The target is a bacterial MaoC-like domain-containing protein: MKKRVSELKPGDEFPALKKEPVTRVQIARYAGASGDFNPLHLDDAAGIALGTGGVIAHGMLIMGFAGQAVTSWIPKKALKKFGVRFVGMTRPGESITVEGKITEVKVQGEEYSITAKITAKGQNQNLKIKGSFAALLPPDYELILKD
The first current lead is this 69-residue minibinder: GPEYVVIVPDDADDLDILLVRPANGGTLWVLNLDGDIDDVPIGRPLPDVSPDDPNVVDKARAALREFLQ

Predicted starting complex, target first:
Amino acid sequence: MKKRVSELKPGDEFPALKKEPVTRVQIARYAGASGDFNPLHLDDAAGIALGTGGVIAHGMLIMGFAGQAVTSWIPKKALKKFGVRFVGMTRPGESITVEGKITEVKVQGEEYSITAKITAKGQNQNLKIKGSFAALLPPDYELILKD
Amino acid sequence: GPEYVVIVPDDADDLDILLVRPANGGTLWVLNLDGDIDDVPIGRPLPDVSPDDPNVVDKARAALREFLQ
Repeated sequence: MKKRVSELKPGDEFPALKKEPVTRVQIARYAGASGDFNPLHLDDAAGIALGTGGVIAHGMLIMGFAGQAVTSWIPKKALKKFGVRFVGMTRPGESITVEGKITEVKVQGEEYSITAKITAKGQNQNLKIKGSFAALLPPDYELILKD
Repeated sequence: GPEYVVIVPDDADDLDILLVRPANGGTLWVLNLDGDIDDVPIGRPLPDVSPDDPNVVDKARAALREFLQ
């Protein structure tokens, strides 16, 4: 549903970004792009030895999903603060959902400052990322929220 | 785990990238948000680039093009 920024309230939610399952090919390509060839990302035996149960995706791959979500919700130029903490591992076959919920809305001059929390979770609700962003937007700017 | 923060240059246009680094300092990263194969973003480190570099966006794009070609 569309709302003007002046109509936003704490508890309002953005549309979830749902990704297809993460694949081993995607993780291998990410290793090539990033130069991070840590065996935890490539070799199930390395993961098992270190207690992950197998290959895990790079945290920065999942950060990319968070970035895709936030920039789909608000214009990048409006973004004033955006940070995340990695809190869980992502295995091949997991489908990540990124969600955002407004936690604070306040008037700042002729604009509105909004703060939202972000989560990235697997299909079993296992938390991968916790974070937040803050944006500064004119009151009449329209955003798309969750129905 | 460590916290990561996004750096948004004031003059950034509506781009397909984000600049990211550890909150306590460290290596800058560029993330390609448009996705590549299967709409999956990729990231590359920029170990010799300061977030204060006036050419940081151009250098970040060059690093992505180098891999994506």
Every structure and outcome below is computed, not measured, so real experiments could disagree.

I am working through a panel of designs and would value your view: do the edits Glu3 to Asp and Leu33 to Ile make the binder stick better to the target? In the binder, Glu3 lies in a loop near the start and only grazes target Val84 and Arg85. Leu33, in another loop, packs on target Gly67, Gln68 and Thr71, and its backbone hydrogen-bonds to Gln68.

Prediction: Yes, binding improves, and both edits carry forward in a new current lead. Asp3 now pairs backbone to backbone with Val84, packs on Arg85, and hydrogen-bonds through its side chain to the backbone of Phe86. Ile33 keeps its backbone bond and its packing on Thr71, but gives up Gly67 and Gln68. Binder Pro2 also settles on Gly83 and Val84. The shorter acid may simply fit better at position 3, though the edits were not separated.

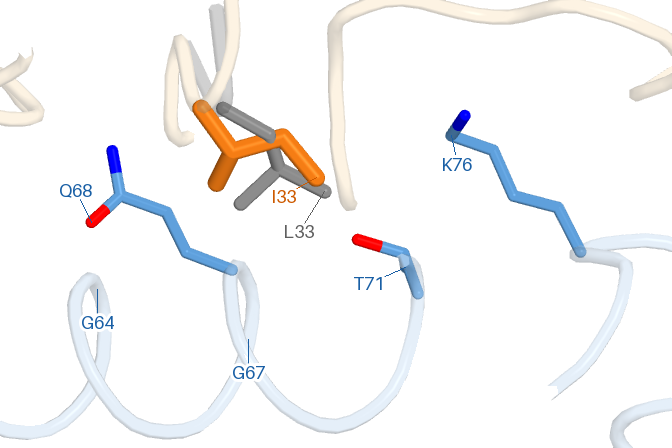
Leu33 to Ile, with the old side chain in gray, the new one in orange and target residues, including Gly67, Gln68 and Thr71, in blue. These views use one predicted model apiece and draw its polar contacts as dashes; the text counts only contacts that most of the models share.

Does the design with Gly1 to Met and Leu18 to Phe retain less affinity for the target than the current lead? Binder Gly1 makes a backbone hydrogen bond to target Arg85. Leu18, on the second strand, packs on target Gly67.

Prediction: Yes, it retains less, so the lead stands. Met1 loses the bond and merely brushes Arg85. Phe18 reaches further than leucine did, packing on Gly67, Thr71, Leu79 and Phe82, while binder Val20 lets go of Met60. The missing backbone bond may contribute, but the contacts do not fully explain the loss.

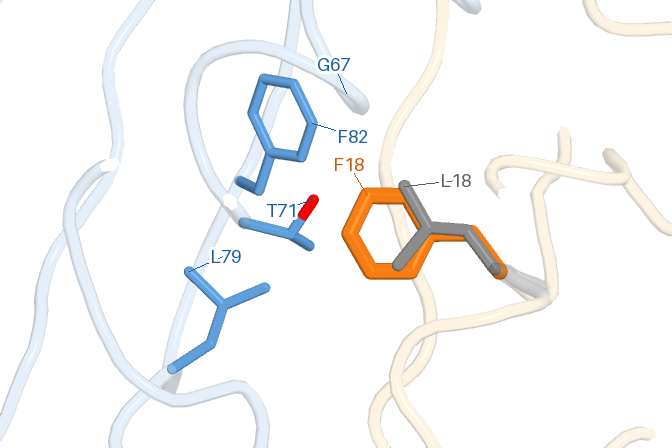
Leu18 to Phe, shown with target Gly67, Thr71, Leu79 and Phe82.

Good or bad for binding: Asp3 to Ala with Pro45 to Gly? Asp3 has the contacts it gained above, with target Val84, Arg85 and Phe86. Pro45, on the binder's fourth strand, packs on target Ser34.

Prediction: Bad; the design falls behind and is dropped. Ala3 keeps the backbone pairing with Val84 and the packing on Arg85, but not the bond to Phe86. Gly45 hardly meets Ser34, and neighboring Arg44 stops packing on Ala33. A new salt bridge from binder Asp16 to target Lys76 does not make up the difference. A likely factor is that alanine has no polar group with which to replace aspartate's side-chain bond.

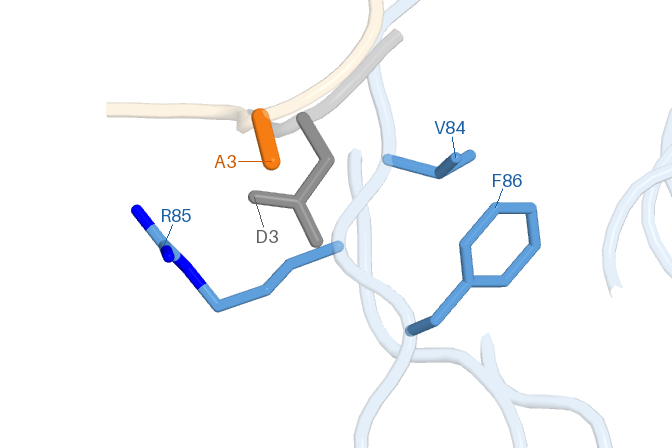
Asp3 to Ala, shown with target Val84, Arg85 and Phe86.

How do the edits Gly1 to Gln and Pro41 to Trp change affinity for the target? Gly1 contributes its backbone bond to target Arg85. Pro41, in a binder loop, packs on target Leu61, Gly64, Phe65 and Gln68.

Prediction: They probably lower it, and by a lot; neither is kept. Gln1 preserves the backbone bond. Trp41 still packs on Leu61, Phe65 and Gln68 and adds Lys19, but leaves Gly64. Nearby, binder Ile33 loses its bond to Gln68, and Asp36 and Ile37 both lose Arg29. Tryptophan is far bulkier than proline, so it may be crowding the loop away from the target.

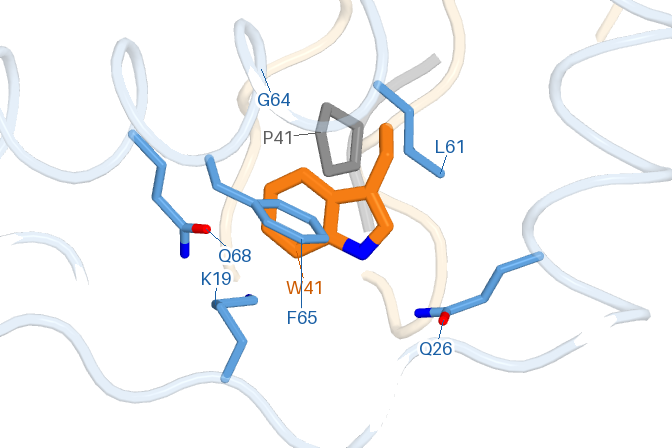
Pro41 to Trp, shown with target Lys19, Leu61, Gly64, Phe65 and Gln68, among others.

Would the binder hold the target more tightly with Leu15 to Thr and Asp39 to Trp? Leu15, in a binder loop, packs on target Lys76. Asp39 makes backbone hydrogen bonds to target Lys19 and Gln68, plus a salt bridge with Lys19.

Prediction: No, binding becomes much worse, and the lead is unchanged. Thr15 scarcely reaches Lys76. Trp39 keeps only the backbone bond to Lys19, and binder Asp36 loses its salt bridge with Arg29. Tryptophan carries no charge to offer Lys19, which probably accounts for part of the drop.

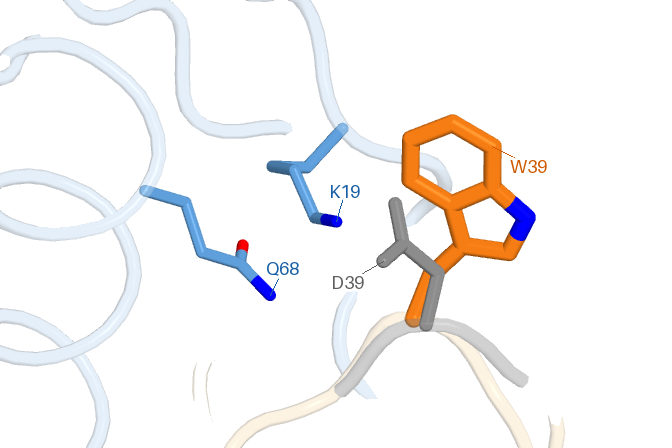
Asp39 to Trp, shown with target Lys19 and Gln68.

Does the design with Leu15 to Phe and Pro45 to Leu keep less affinity than the current lead? Here again, Leu15 packs on target Lys76 and Pro45 on target Ser34.

Prediction: Yes, it keeps less, and the lead remains as it was. Phe15 packs on both Pro75 and Lys76, yet Leu45 only skims Ser34. Elsewhere, binder Asp3 loses its side-chain bond to the backbone of Phe86, and Phe67 comes off Arg29. Neither glycine nor leucine holds Ser34 as proline does, so proline's rigid shape may matter there.

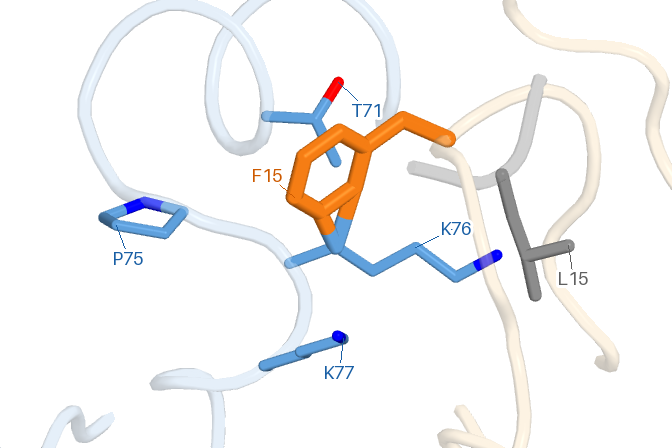
Leu15 to Phe, shown with target Thr71, Pro75, Lys76 and Lys77.

Good or bad for binding: Val8 to Lys, Ile42 to Met and Arg44 to Ala together? Val8, in a binder loop, packs on target Leu79. Ile42 and Arg44, on the fourth strand, both pack on target Ala33, and Arg44's side chain also hydrogen-bonds to Ala33's backbone.

Prediction: Bad, by a wide margin; all three are discarded. Lys8 finds no lasting partner, Met42 turns to Arg29, and Ala44 just grazes Ala33 and Ser34. Binder Ile33 loses its bond to Gln68, while Asp36 and Ile37 lose Arg29. Alanine cannot supply the hydrogen bond arginine made, a plausible part of the cost.

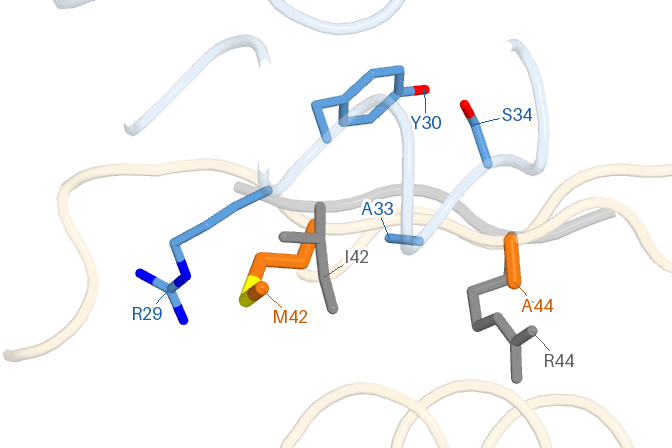
Ile42 to Met and Arg44 to Ala, shown with target Arg29, Tyr30, Ala33 and Ser34.

How do Pro2 to Ala, Asp3 to Glu and Val20 to Pro change affinity for the target? Pro2 packs on target Gly83 and Val84, next to Asp3 with its contacts to Val84, Arg85 and Phe86. Val20, on the binder's second strand, packs on target Met60 and Met63.

Prediction: They probably lower it severely, and the lead is retained. The model cannot place this design reliably, so no new contacts can be described. Proline lacks the backbone hydrogen that strands use for pairing, so Val20 to Pro is a reasonable suspect, though not an isolated one.

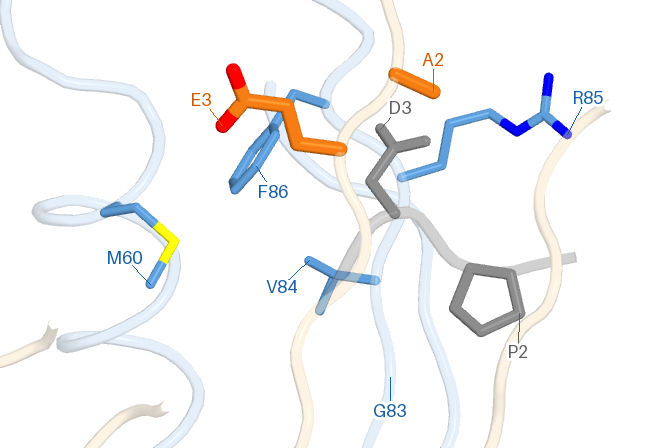
Pro2 to Ala and Asp3 to Glu, shown with target Met60, Gly83, Val84, Arg85 and Phe86.

I would appreciate your opinion on Gly1 to Tyr, Ile33 to Tyr and Gly43 to Phe: do they strengthen the binder's grip? Gly1 has its backbone bond to target Arg85. Ile33 has a backbone bond to target Gln68 and packs on Thr71. Gly43, on the fourth strand, pairs backbone to backbone with target Ser34.

Prediction: No, binding is far weaker, and none of the three carries over. The modelled position of the binder is too uncertain to read contacts from. Each edit puts a large aromatic ring where a smaller residue sat, so crowding is a fair guess.

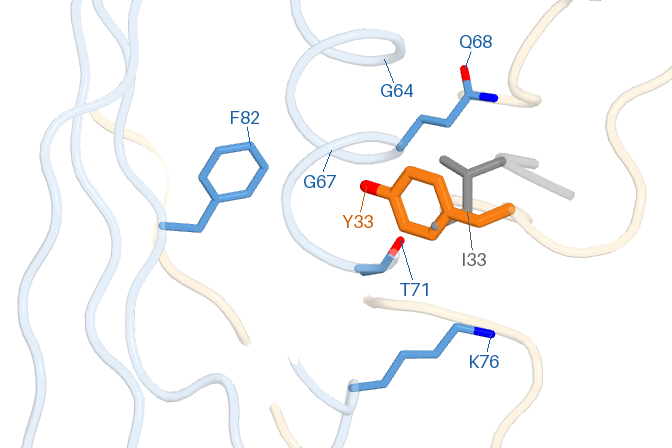
Ile33 to Tyr, shown with target residues including Gly67, Gln68 and Thr71.

Is less affinity left than in the current lead after Val5 to Asp, Arg44 to Tyr and Phe67 to His? Val5, on the binder's first strand, lightly touches target Phe82 and Gly83. Arg44 bonds to and packs on target Ala33. Phe67, on the binder's helix, packs on target Arg29, Gly32 and Ala33.

Prediction: Yes, much less, so the lead does not change. No trustworthy arrangement emerges, and the fate of each contact is unknown. Tyrosine is a poor stand-in for arginine's long, charged side chain, which may be one of several problems.

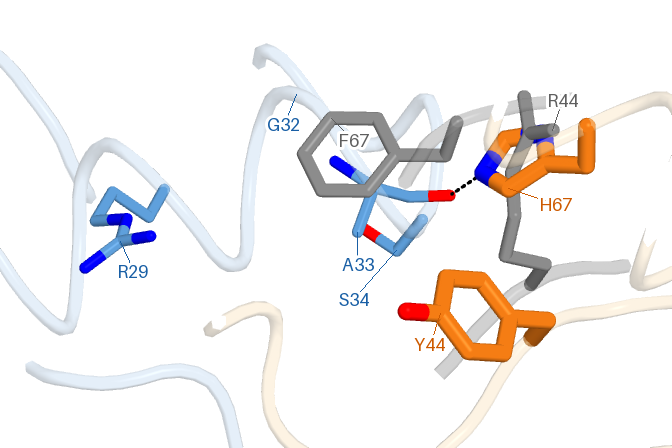
Arg44 to Tyr and Phe67 to His, shown with target Arg29, Gly32, Ala33 and Ser34.

Good or bad for binding: Pro2 to Leu, Leu31 to Tyr and Val40 to Phe? Pro2 packs on target Gly83 and Val84. Leu31, on the binder's third strand, packs on target Met60 and Met63. Val40, in a loop, packs on target Gln26.

Prediction: Bad, and strongly so; the design is set aside. Its pose is too unsure to show what the new side chains meet. Tyrosine is larger and more polar than leucine, so it may suit the greasy methionines less well.

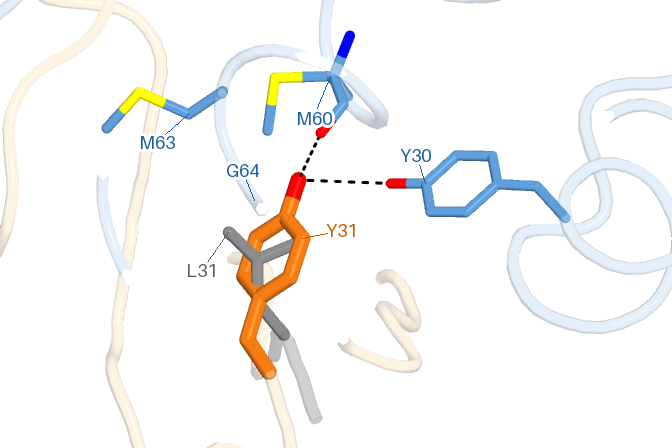
Leu31 to Tyr, shown with target Tyr30, Met60, Met63 and Gly64.

How do Leu15 to Met, Leu18 to Ile and Asp36 to Val change affinity for the target? Leu15 packs on target Lys76 and Leu18 on target Gly67. Asp36, in a binder loop, forms a salt bridge with target Arg29.

Prediction: They probably lower it by a large amount, and the lead holds. Met15 makes a backbone bond to Lys76, Ile18 barely meets Gly67 and Thr71, and Val36 has no steady contact. Binder Asp39 also loses its backbone bond to Gln68, and Phe67 its packing on Arg29. Uncharged valine cannot form the salt bridge, a likely contributor.

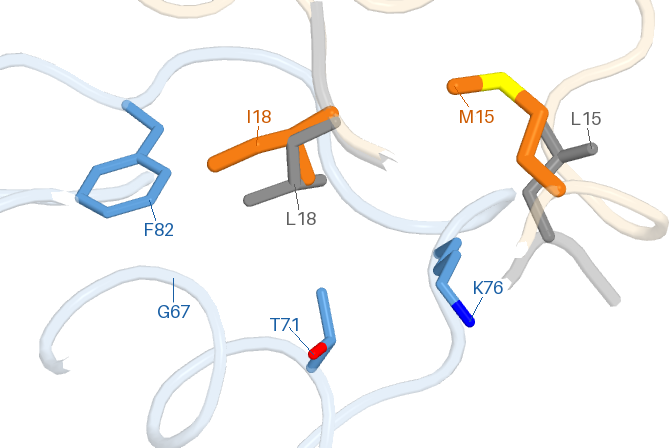
Leu15 to Met and Leu18 to Ile, shown with target Gly67, Thr71, Lys76 and Phe82.

Do Tyr4 to Glu, Ile7 to Val and Leu15 to Pro make the binder stick better? Tyr4, on the first strand, packs on target Met60 and Phe86 and pairs through its backbone with Val84. Ile7, on the same strand, has no steady target contact. Leu15 packs on target Lys76.

Prediction: Yes, binding improves, and all three edits join Asp3 and Ile33 in the new current lead. Glu4 and Pro15 touch the target only lightly. Val7, however, pairs with Phe82 backbone to backbone and packs on it, while binder Val5 now packs on Met60 and Met63. Asp3's backbone pairing passes from Val84 to Phe86, and Pro2 leaves Gly83 and Val84. Greasy valines probably suit this greasy patch, but the gain belongs to the trio.

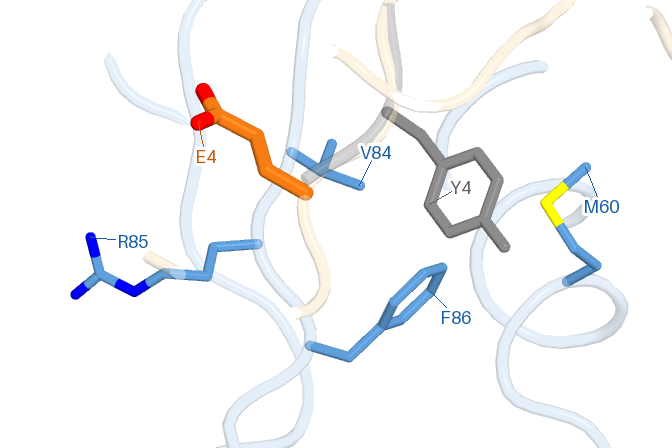
Tyr4 to Glu, shown with target Met60, Val84, Arg85 and Phe86.

Does the design with Ile17 to Leu, Leu18 to Phe and Asp38 to Pro retain less affinity than this new lead? Ile17, on the second strand, has a backbone bond to target Lys76. Leu18 packs on target Gly67 and Lys76. Asp38, in a loop, just touches target Gln26.

Prediction: Yes, far less, and the lead stays. Leu17 keeps its backbone bond, Phe18 packs on Thr71, Leu79 and Phe82, and Pro38 packs on Arg29. But binder Ile33 loses its bond to Gln68, Ile37 its packing on Arg29, and Asp39 its backbone bond to Lys19. Rigid proline may be disturbing that loop.

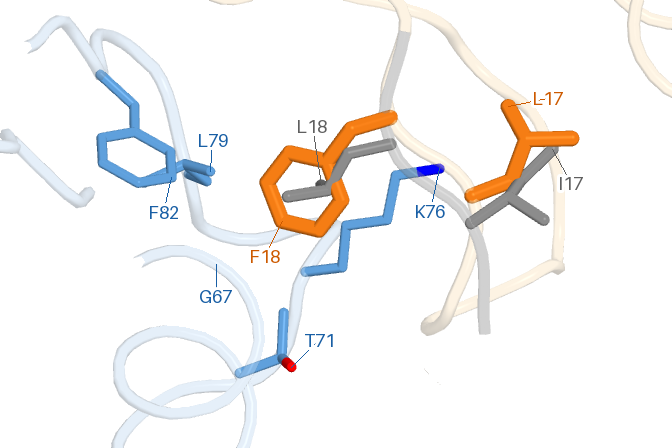
Ile17 to Leu and Leu18 to Phe, shown with target Gly67, Thr71, Lys76, Leu79 and Phe82.

Good or bad for binding: Asp10 to Pro, Trp29 to Leu and Ile33 to Leu? Asp10, in a binder loop, forms a salt bridge with target Lys76. Trp29, on the third strand, packs on target Ser34 and Met60. Ile33 bonds through its backbone to target Gln68 and packs on Gln68 and Thr71.

Prediction: Bad, heavily so; the lead keeps its original residues at all three positions. With no dependable pose, the new contacts stay unknown. Proline has no charge to pair with Lys76, which could be part of the reason.

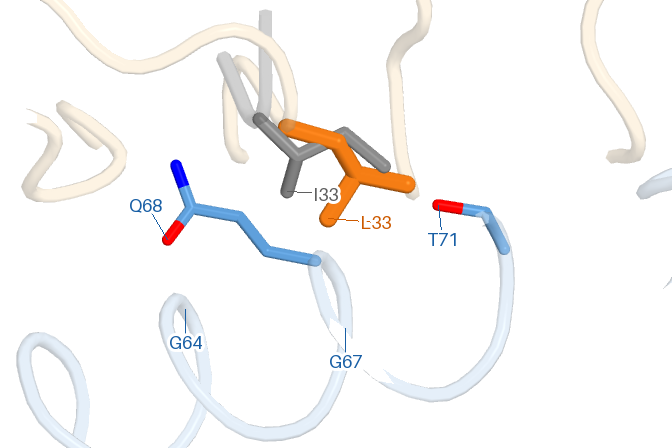
Ile33 to Leu, with the variant laid onto the earlier design's pose, shown with target Gly64, Gly67, Gln68 and Thr71.

How do Val5 to Ala, Asp10 to Pro and Leu18 to Phe change affinity for the target? Val5 packs on target Met60, Met63 and Phe86 and pairs through its backbone with Val84. Asp10 has its salt bridge with target Lys76, and Leu18 packs on target Gly67 and Lys76.

Prediction: They probably lower it greatly, and none is adopted. The complex is again modelled too uncertainly to give contacts. Alanine is smaller than valine and offers less surface to the methionines, a possible share of the loss.

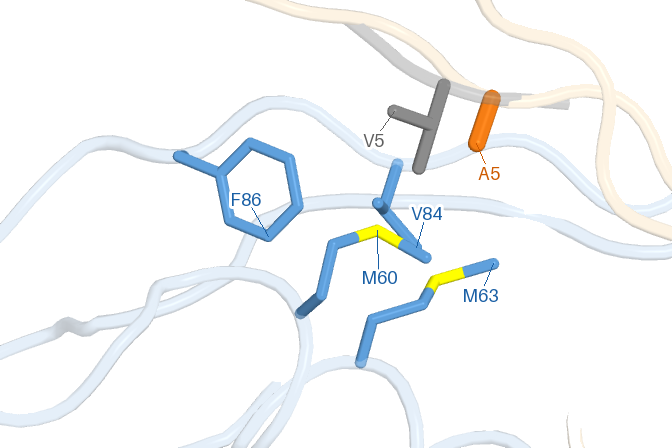
Val5 to Ala, shown with target Met60, Met63, Val84 and Phe86.

Do Leu18 to Phe and Val40 to Ser help the binder hold on? Leu18 packs on target Gly67 and Lys76, and Val40 on target Gln26.

Prediction: No, binding is much worse, and the lead is kept. Phe18 packs on Thr71, Lys76, Leu79 and Phe82, and Ser40 hydrogen-bonds to Gln26. Binder Asp38 even gains a salt bridge with Arg29. Against that, Val5 loses Met60, Asp10 loses its salt bridge with Lys76, and Trp29 loses Ser34. The larger ring at 18 may be displacing its neighbors.

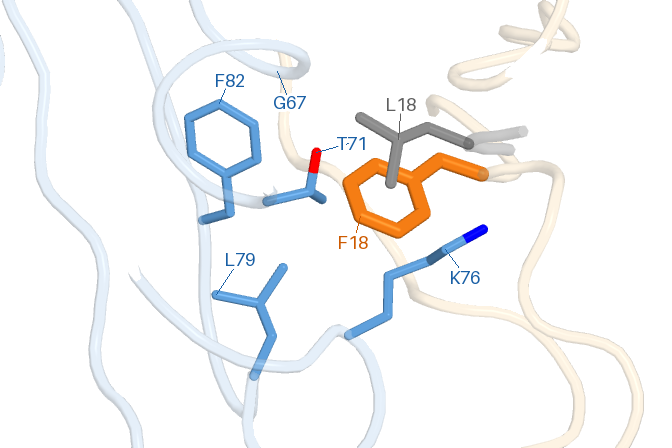
Leu18 to Phe, shown with target Gly67, Thr71, Lys76, Leu79 and Phe82.

The best design overall carries Asp3, Glu4, Val7, Pro15 and Ile33, and is predicted to bind far better than the start: GPDEVVVVPDDADDPDILLVRPANGGTLWVLNIDGDIDDVPIGRPLPDVSPDDPNVVDKARAALREFLQ

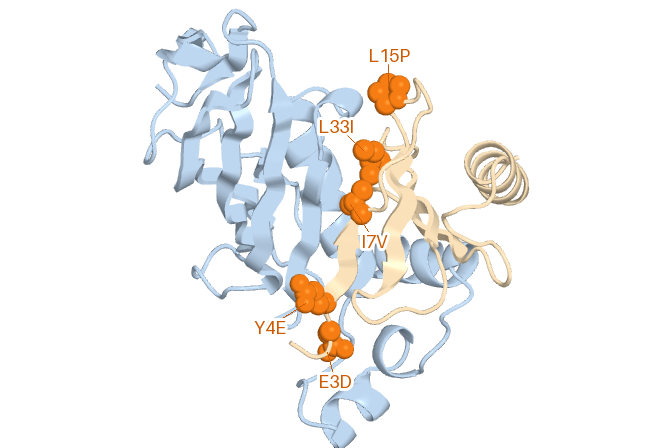
The whole final complex, with the target in pale blue, the binder in pale orange and the side chains that differ from the start as orange spheres.

What does this target want from a binder? The predictions favor greasy side chains against its greasy patch: Val5 and Val7 on the first strand, then Val20, Trp29 and Leu31, facing Met60, Met63, Phe82 and Phe86. They favor acids opposite its basic residues: Asp10 for Lys76, Asp36 for Arg29 and Asp39 for Lys19. Every design that replaced one of these acids did much worse, though always alongside other edits. Aspartate also looks best at position 3, where alanine and glutamate both appeared in losing designs.

Along the other edge, the predictions favor keeping Pro41, Arg44, Pro45 and Phe67, which meet the target between Arg29 and Gln68. Ile33 is worth keeping too, since leucine and tyrosine there came with large losses.

Be wary of bulky aromatics in place of smaller residues. Phenylalanine at 18 gained contacts wherever they could be read, yet all four designs carrying it lost. Be wary also of proline at 10, 20 or 38, although Pro15 belongs to the best design. Finally, more contact is not always better: at 15, phenylalanine touched more than proline does, but only proline was part of a gain. Because no edit was tested alone, these remain leanings, not rules.